The target was soluble cytochrome b562 from Methylococcaceae.

Target sequence: MNTFKKILATIAMTVMTSSAFAVANPSYEDVKSAIDNTLAKVEEAKAALDNGANNEAVIDLVTDARQLQKDIANNVLDLKRNQASNVLKQARSALQSNEPQSAKESLTDALNRYKEIKQLYASNH

Starting antibody Fv, numbered sequentially along each chain: VH: QVQLVQSGAEVKKPGASVKVSCKAFGYTFTKHTKHWVRQAPGQGLEWVGWISPHEDLFNYAQKFQGRVTMTRDTSISTAYMELSRLRSDDTAVYYCARGSRDKMGLDIWGQGTMVTVSS VL: DIQMTQSPSSVSASVGDRVTIACRASESMLHMVNWYQQRPGKAPQLLIYASSNLHSGVPSRFSGSGSGTDFTLTINSLQPEDFATYYCQQVNTVRRTFGGGTKLEIK

Here is the predicted structure of the unmutated complex.
């Protein structure tokens, strides 16, 4: 039992590092699409909230945006992407707490951050 | 083998315009942005702006808004910077530089173009 | 408007010395600061990217560190070819900003 758990943990660590390395060089088109798709989803979430959609519908859109942004693969932009994703998490938390004004502010901030990521990516691609 | 070759030195009067060219060799022009950086004599580097080689996208430093225009001609792998309404404090060496894709840096630089603005 | 303040503006050193050059940002740049070397009469060359990564072909005597607002470039065991002007550049915003430069002179 303990010996098998130790072996499995070691194997899992090795597989995880191999998978992360394989994602390190995505195509320009794939990353550009990920940025554009994330932007479109954040815009959709903000529009839904502004138009009075229920919080659960907006939470789903924000969750989708957070999944899409994971494909923005660029080592230099990594921390900026993570900060923008954390702002999306704040928007979701505000909606879960029924604080739609705070969610609107967070979605506006997230939108501006992904627009900046788009321009930064374009400035060297 | 990879290099950027800029047009020759220019002497201009105040109020004129200058257009500097930057021809790329040894790499796929449409895969890299072009940045422009200037350096007044004895002074530091000043970022002017960048242009996309394959989209209608660009961004300029605030102080050059309305006076600078960056263009490119992909058929001859050449980028251009035009600066209008020149003043004596526009006297500088103007560099073009290639944007590195994964480093967010300027990895290949042209030789520079001296632009002198004097009456 | 991002300000990048380099210090010192100039430094005199001998071959074999260690030199540290500082760059301070007016707000957080995360790790998004590059360093360039400009030898007299030449165009700048990329030296360090993302605060601490050496560009291809840069000797290991160069190192960079820092995040947020405070960044440093260190040159261990100076060589004759290292006497140049060094510039930091923030790349955290679309409109880039260079520092004012640090001129490294032979003592």
């Amino acid at each position: 039992m303990n010996t098998f758990k130790k072996i499995l943990a070691t194997i899992a660590m090795t597989v995880m590092t191999s998978s992360a390395f394989a994602v390190a060089n995505p195509s320009y088109e794939d990353v550009k699409s990920a940025i554009d798709n994330t932007l479109a989803k954040v815009e959709e979430a903000k529009a839904a909230l502004d138009n009075g959609a229920n919080n659960e519908a907006v939470i789903d859109l924000v969750t989708d945006a957070r999944q899409l942004q994971k494909d923005i693969a660029n080592n230099v932009l990594d921390l900026k992407r993570n900060q923008a994703s954390n702002v999306l998490k704040q928007a979701r938390s505000a909606l879960q707490s029924n604080e739609p004004q705070s969610a609107k502010e967070s979605l506006t901030d997230a939108l501006n951050r992904y627009k900046e990521i788009k321009q930064l990516y374009a400035s060297n691609h | 083998q990879v290099q950027l070759v800029q047009s020759g030195a220019e002497v201009k009067k105040p109020g004129a315009s200058v257009k500097v060219s930057c021809k790329a060799f040894g790499y796929t022009f449409t895969k890299h942005t072009k940045h422009w950086v200037r350096q007044a004599p004895g002074q530091g580097l000043e970022w002017v702006g960048w242009i996309s080689p394959h989209e209608d996208l660009f961004n300029y430093a605030q102080k050059f808004q309305g006076r600078v225009t960056m263009t490119r001609d992909t058929s001859i792998s050449t980028a251009y910077m035009e600066l209008s309404r020149l003043r004596s404090d526009d006297t500088a060496v103007y560099y073009c530089a290639r944007g590195s894709r994964d480093k967010m840096g300027l990895d290949i630089w042209g030789q520079g173009t001296m632009v002198t603005v004097s009456s | 408007d991002i300000q990048m303040t380099q210090s010192p503006s100039s430094v005199s050193a001998s071959v074999g010395d260690r030199v540290t050059i500082a760059c301070r940002a007016s707000e957080s740049m995360l790790h998004m600061v590059n360093w360039y070397q400009q030898r007299p009469g030449k165009a700048p060359q990329l030296l360090i990217y993302a605060s601490s990564n050496l560009h291809s072909g840069v000797p290991s005597r160069f190192s960079g560190s820092g995040s947020g607002t405070d960044f440093t470039l260190t040159i261990n065991s100076l060589q004759p070819e290292d006497f140049a002007t060094y510039y930091c550049q923030q790349v955290n915003t679309v409109r880039r900003t260079f520092g004012g430069g640090t001129k490294l002179e032979i003592k």

All structures and outcomes described here were predicted, and none was measured.

The first trial combined heavy S100N and M104K in CDR-H3. The serine backbone had hydrogen-bonded to target N124, and the methionine had rested against target V76, L120 and N124. The result was a predicted loss. The asparagine only grazed N124 and the lysine found no stable partner, suggesting that charge suited this largely nonpolar patch poorly, although neither edit was tested alone.

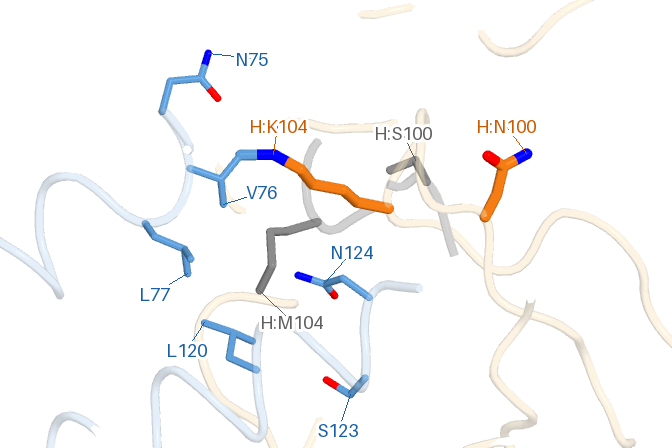
Heavy S100N and M104K near target V76, L120 and N124, with old side chains gray, new ones orange and target residues blue. The close-ups each come from a single predicted structure, whose polar contacts are dashed; the text goes by what most predictions agree on, which may be fewer bonds.

The next trial paired heavy M104K with heavy R101S, replacing an arginine that lay against target H125. A predicted loss followed. Neither new residue kept a steady contact, so reduced packing was a plausible cause, but the share of each edit remained unknown.

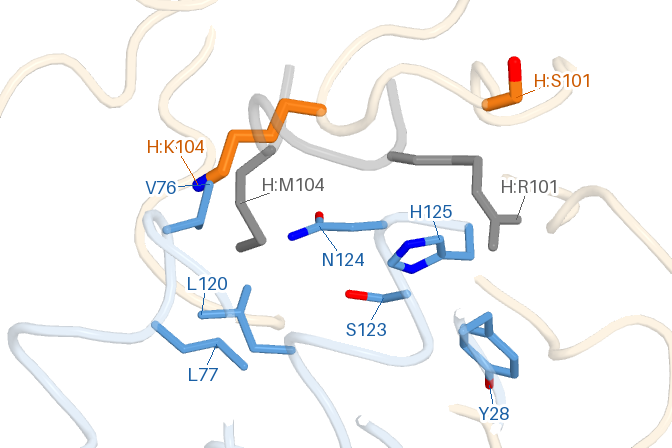
Heavy R101S and M104K near target Y28, V76, L120 and H125.

Light T93S altered a CDR-L3 threonine that skimmed target E116 and L120. The prediction was essentially unchanged, and the parent was kept. Serine made the same faint contacts, implying that the threonine methyl group contributed little.

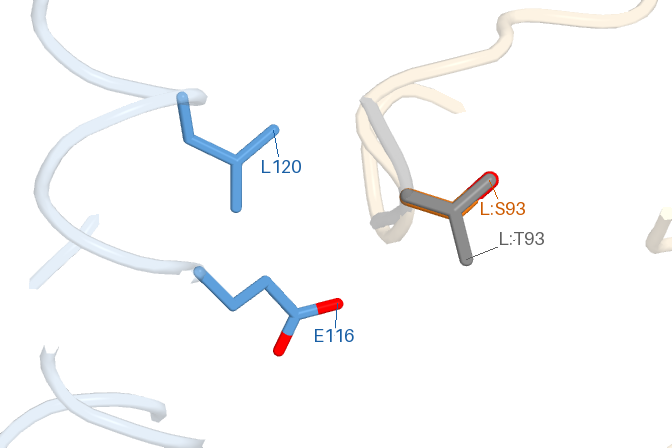
Light T93S beside target E116 and L120.

Heavy T33R and H35L were made together in CDR-H1. Both original residues had hydrogen-bonded to the backbone of target S123, and the threonine also lay against S123 and N124. The predicted loss was large. No reliable bound arrangement emerged, so crowding by arginine and removal of the histidine's hydrogen bond were only possible explanations.

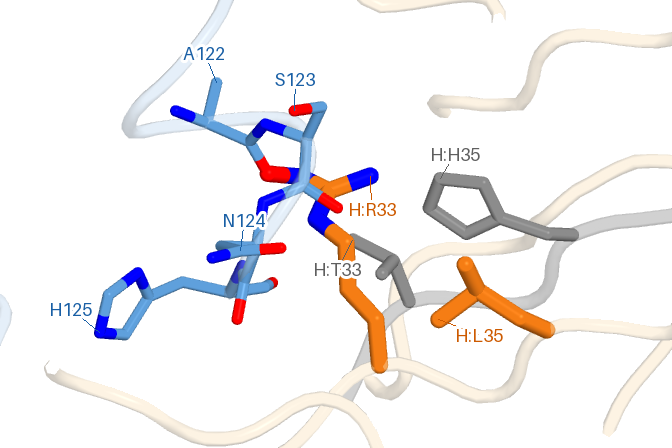
Heavy T33R and H35L with target A122 through H125.

Heavy D102L replaced a CDR-H3 aspartate in marginal contact with target V76. It produced a large predicted loss. Leucine was equally peripheral, while heavy H54 lost its contacts with target Y28 and H125, and heavy G105 its backbone bond to target N124. The aspartate may have mattered more for loop shape than for direct contact.

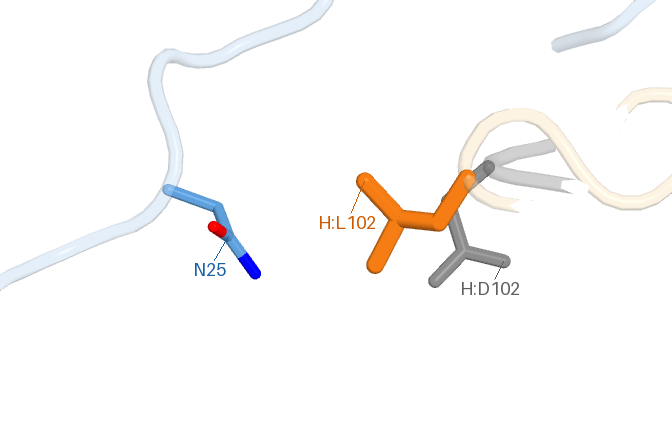
Heavy D102L with target N25.

Heavy H54D and K103V changed a CDR-H2 histidine that touched target Y28 and bonded to the H125 backbone, and a CDR-H3 lysine that brushed target V76. Neither a gain nor a loss was predicted, and the parent stood. Both replacements made only faint contacts, but heavy H32 and P53 now reached target H125, and heavy R101 reached Y28, perhaps compensating.

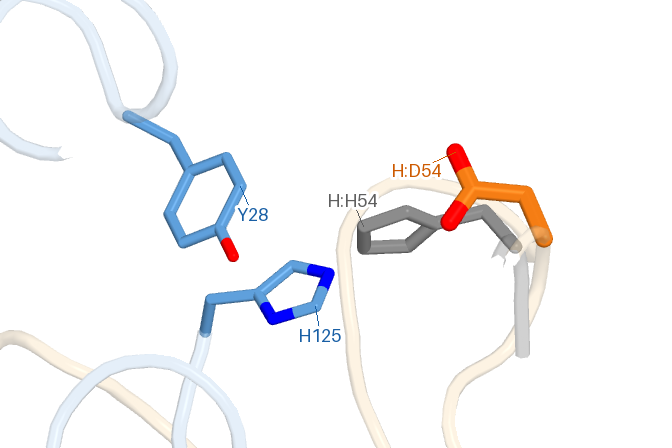
Heavy H54D beside target Y28 and H125.

In CDR-L1, light L30N replaced a leucine seated against target L79, K80 and Q83. This gave a predicted loss. Asparagine retained only L79, and heavy-chain contacts with target N124 and H125 thinned. The polar amide probably covered this surface less well than leucine.

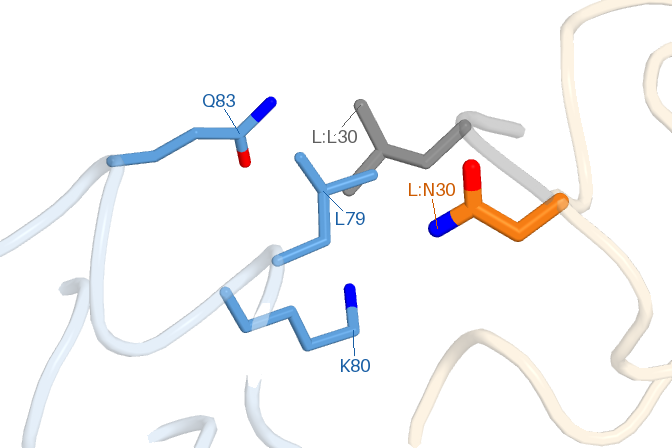
Light L30N beside target L79, K80 and Q83.

Heavy D102Y revisited the aspartate at the edge of target V76, and the outcome was a predicted loss. Tyrosine reached target N25 and heavy E55 bonded to target Y28, but light N92 lost a hydrogen bond to target K80. Since both larger, uncharged replacements fared worse, the aspartate's size or its charge, between heavy R101 and K103, may have supported the loop.

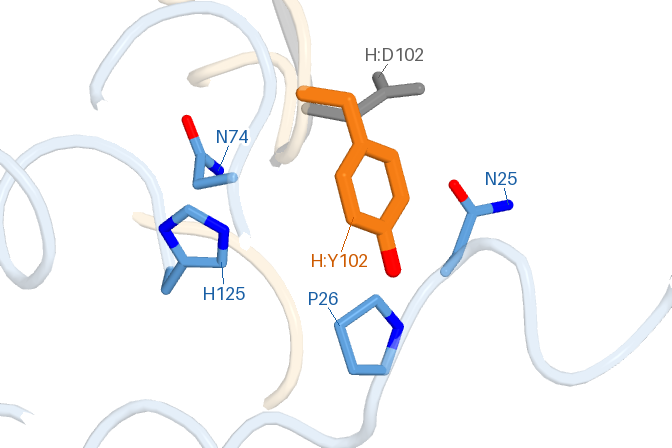
Heavy D102Y with target N25, P26, N74 and H125.

Light N92Y changed a CDR-L3 asparagine that hydrogen-bonded to target K80 through both backbone and side chain. It brought a predicted gain and became the parent. Tyrosine kept the backbone bond, lay against K80 and hydrogen-bonded to target Q83, while bonds to target N124 were redistributed toward the heavy R101 backbone. The ring probably suited the lysine's nonpolar stem, leaving its hydroxyl free for a polar partner.

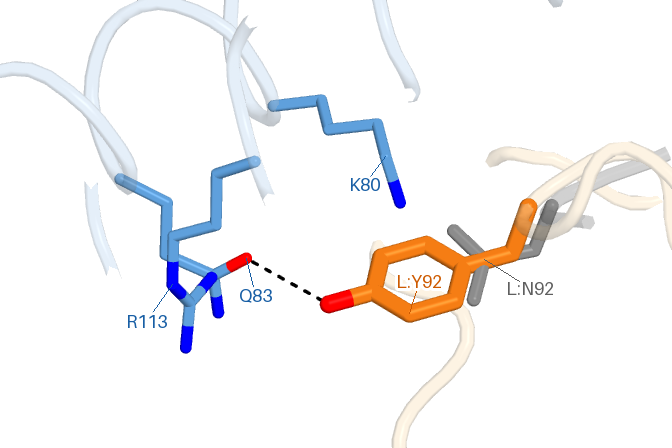
Light N92Y with target K80, Q83 and R113.

On this parent, heavy P53K replaced a CDR-H2 proline that had no lasting contact with the target. A large loss was predicted. Lysine found no partner either, and the bonds from the heavy R101 backbone to target N124 gave way to others. The contacts did not explain so large an effect, though proline's rigidity may have held the loop in shape.

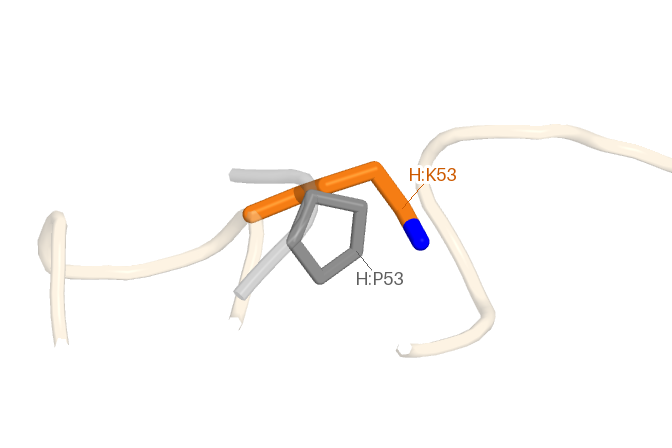
Heavy P53K, with no target residue near enough to be drawn.

Heavy R101P removed the arginine that lay against target H125 and bonded through its backbone to target N124. The edit caused a large predicted loss. Proline touched both residues but made none of those hydrogen bonds, plausibly because it lacks an amide hydrogen and restricts the backbone.

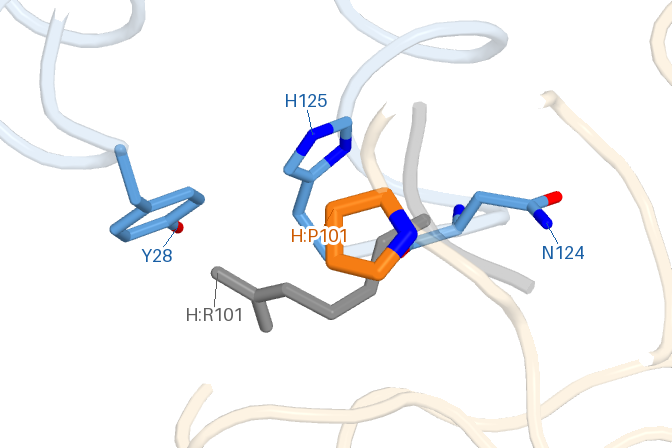
Heavy R101P with target Y28, N124 and H125.

Light Y92R exchanged the tyrosine engaging target K80 and Q83 for arginine. The predicted loss was large, and the complex could not be modelled with confidence. Repulsion from the positively charged K80 was a reasonable inference.

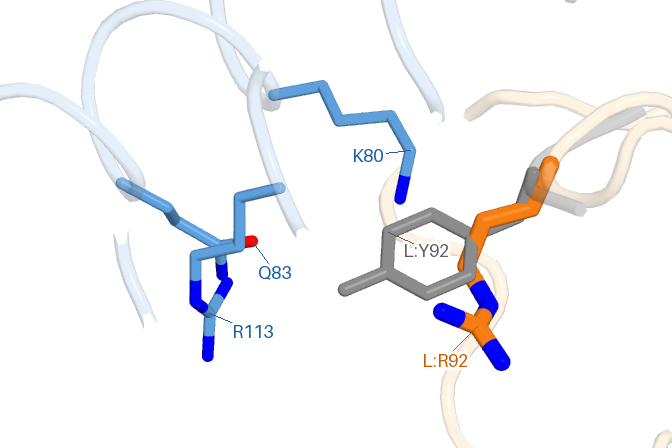
Light Y92R with target K80, Q83 and R113.

Light Y92K put lysine in place of the same tyrosine beside target K80 and Q83. This too gave a large predicted loss, with no dependable placement. Both basic replacements pointed to a cost from adding positive charge, removing the ring, or both.

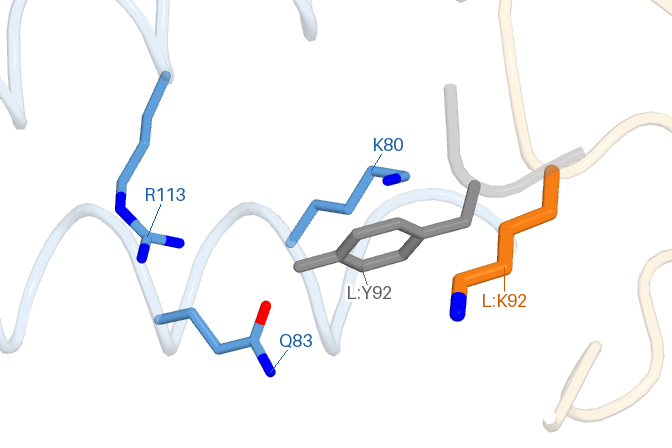
Light Y92K with target K80, Q83 and R113.

Heavy G99M added a side chain in CDR-H3 where glycine had scarcely reached target N124. A gain was predicted, and the edit was carried forward alongside light N92Y. Methionine settled against target N124 and H125, and the binder shifted: heavy T33 traded its contacts with S123 and N124 for bonds to the backbones of target A122 and H125, and heavy W50 reached target Q119. The flexible side chain probably filled unused space at the target's C-terminus.

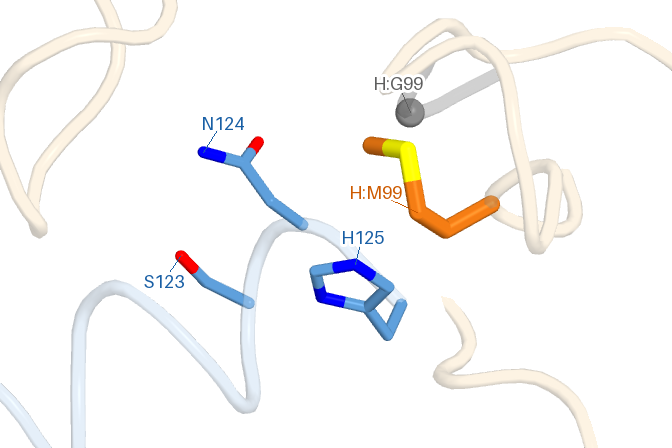
Heavy G99M beside target S123, N124 and H125.

Light M32F and V91Y changed a CDR-L1 methionine resting on target V76 and a CDR-L3 valine whose backbone bonded to target N124. Together they yielded a predicted gain, and both entered the parent. Phenylalanine covered target N75 and V76, while tyrosine added contact with V76 and kept the backbone bond. Fuller burial of that valine was a likely reason, although neither edit could be credited alone.

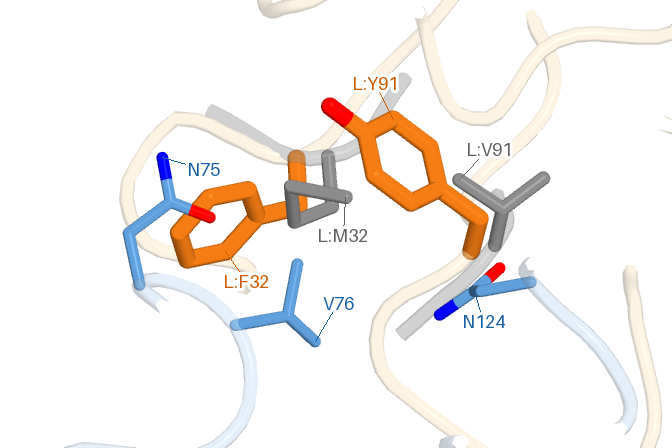
Light M32F and V91Y with target N75, V76 and N124.

Light R96N shortened a CDR-L3 arginine that lay against target S123 and hydrogen-bonded to its backbone, its side chain and target N124. A large predicted loss resulted. No trustworthy structure was obtained, but asparagine was probably too short to maintain this network.

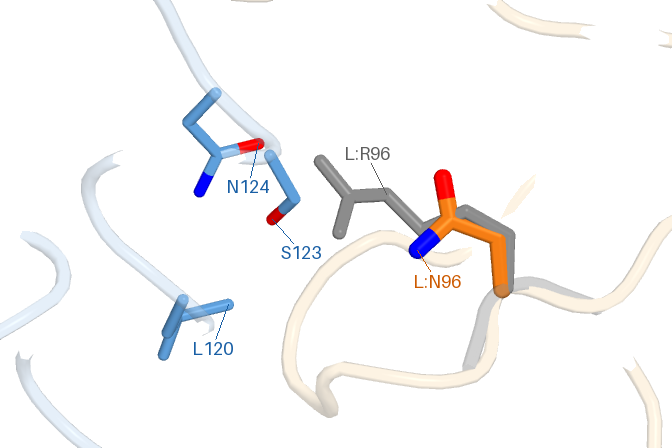
Light R96N laid onto the parent's pose, with target L120, S123 and N124.

The best design overall carried heavy G99M with light M32F, V91Y and N92Y. It showed a large predicted gain over the start, and its interface was modelled with confidence.

Final sequence: VH: QVQLVQSGAEVKKPGASVKVSCKAFGYTFTKHTKHWVRQAPGQGLEWVGWISPHEDLFNYAQKFQGRVTMTRDTSISTAYMELSRLRSDDTAVYYCARMSRDKMGLDIWGQGTMVTVSS VL: DIQMTQSPSSVSASVGDRVTIACRASESMLHFVNWYQQRPGKAPQLLIYASSNLHSGVPSRFSGSGSGTDFTLTINSLQPEDFATYYCQQYYTVRRTFGGGTKLEIK

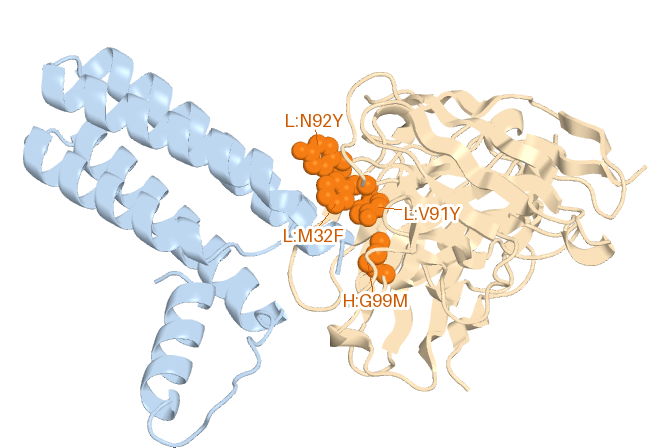
The whole final complex, with the target pale blue, the binder pale orange and side chains that differ from the start as orange spheres.

The predictions favored a binder that combined hydrogen bonding and close packing around the target's C-terminal residues, A122 to H125. Heavy T33, heavy H35 and the long arginine at light 96 supplied polar contacts, while heavy W50, M99, R101 and M104 supplied bulk. Target V76 was best served by aromatic residues at light 32 and 91, taken as a pair, and target K80 by tyrosine at light 92. Heavy E55 formed modelled salt bridges with target K32 and K118, although no trial tested their value.

The predictions disfavored positive charge at light 92, asparagine at light 30 or 96, proline at heavy 101, and the paired edits that placed lysine at heavy 104 or replaced heavy T33 and H35. They also favored keeping heavy P53 and D102, which made little or no contact with the target yet were costly to replace.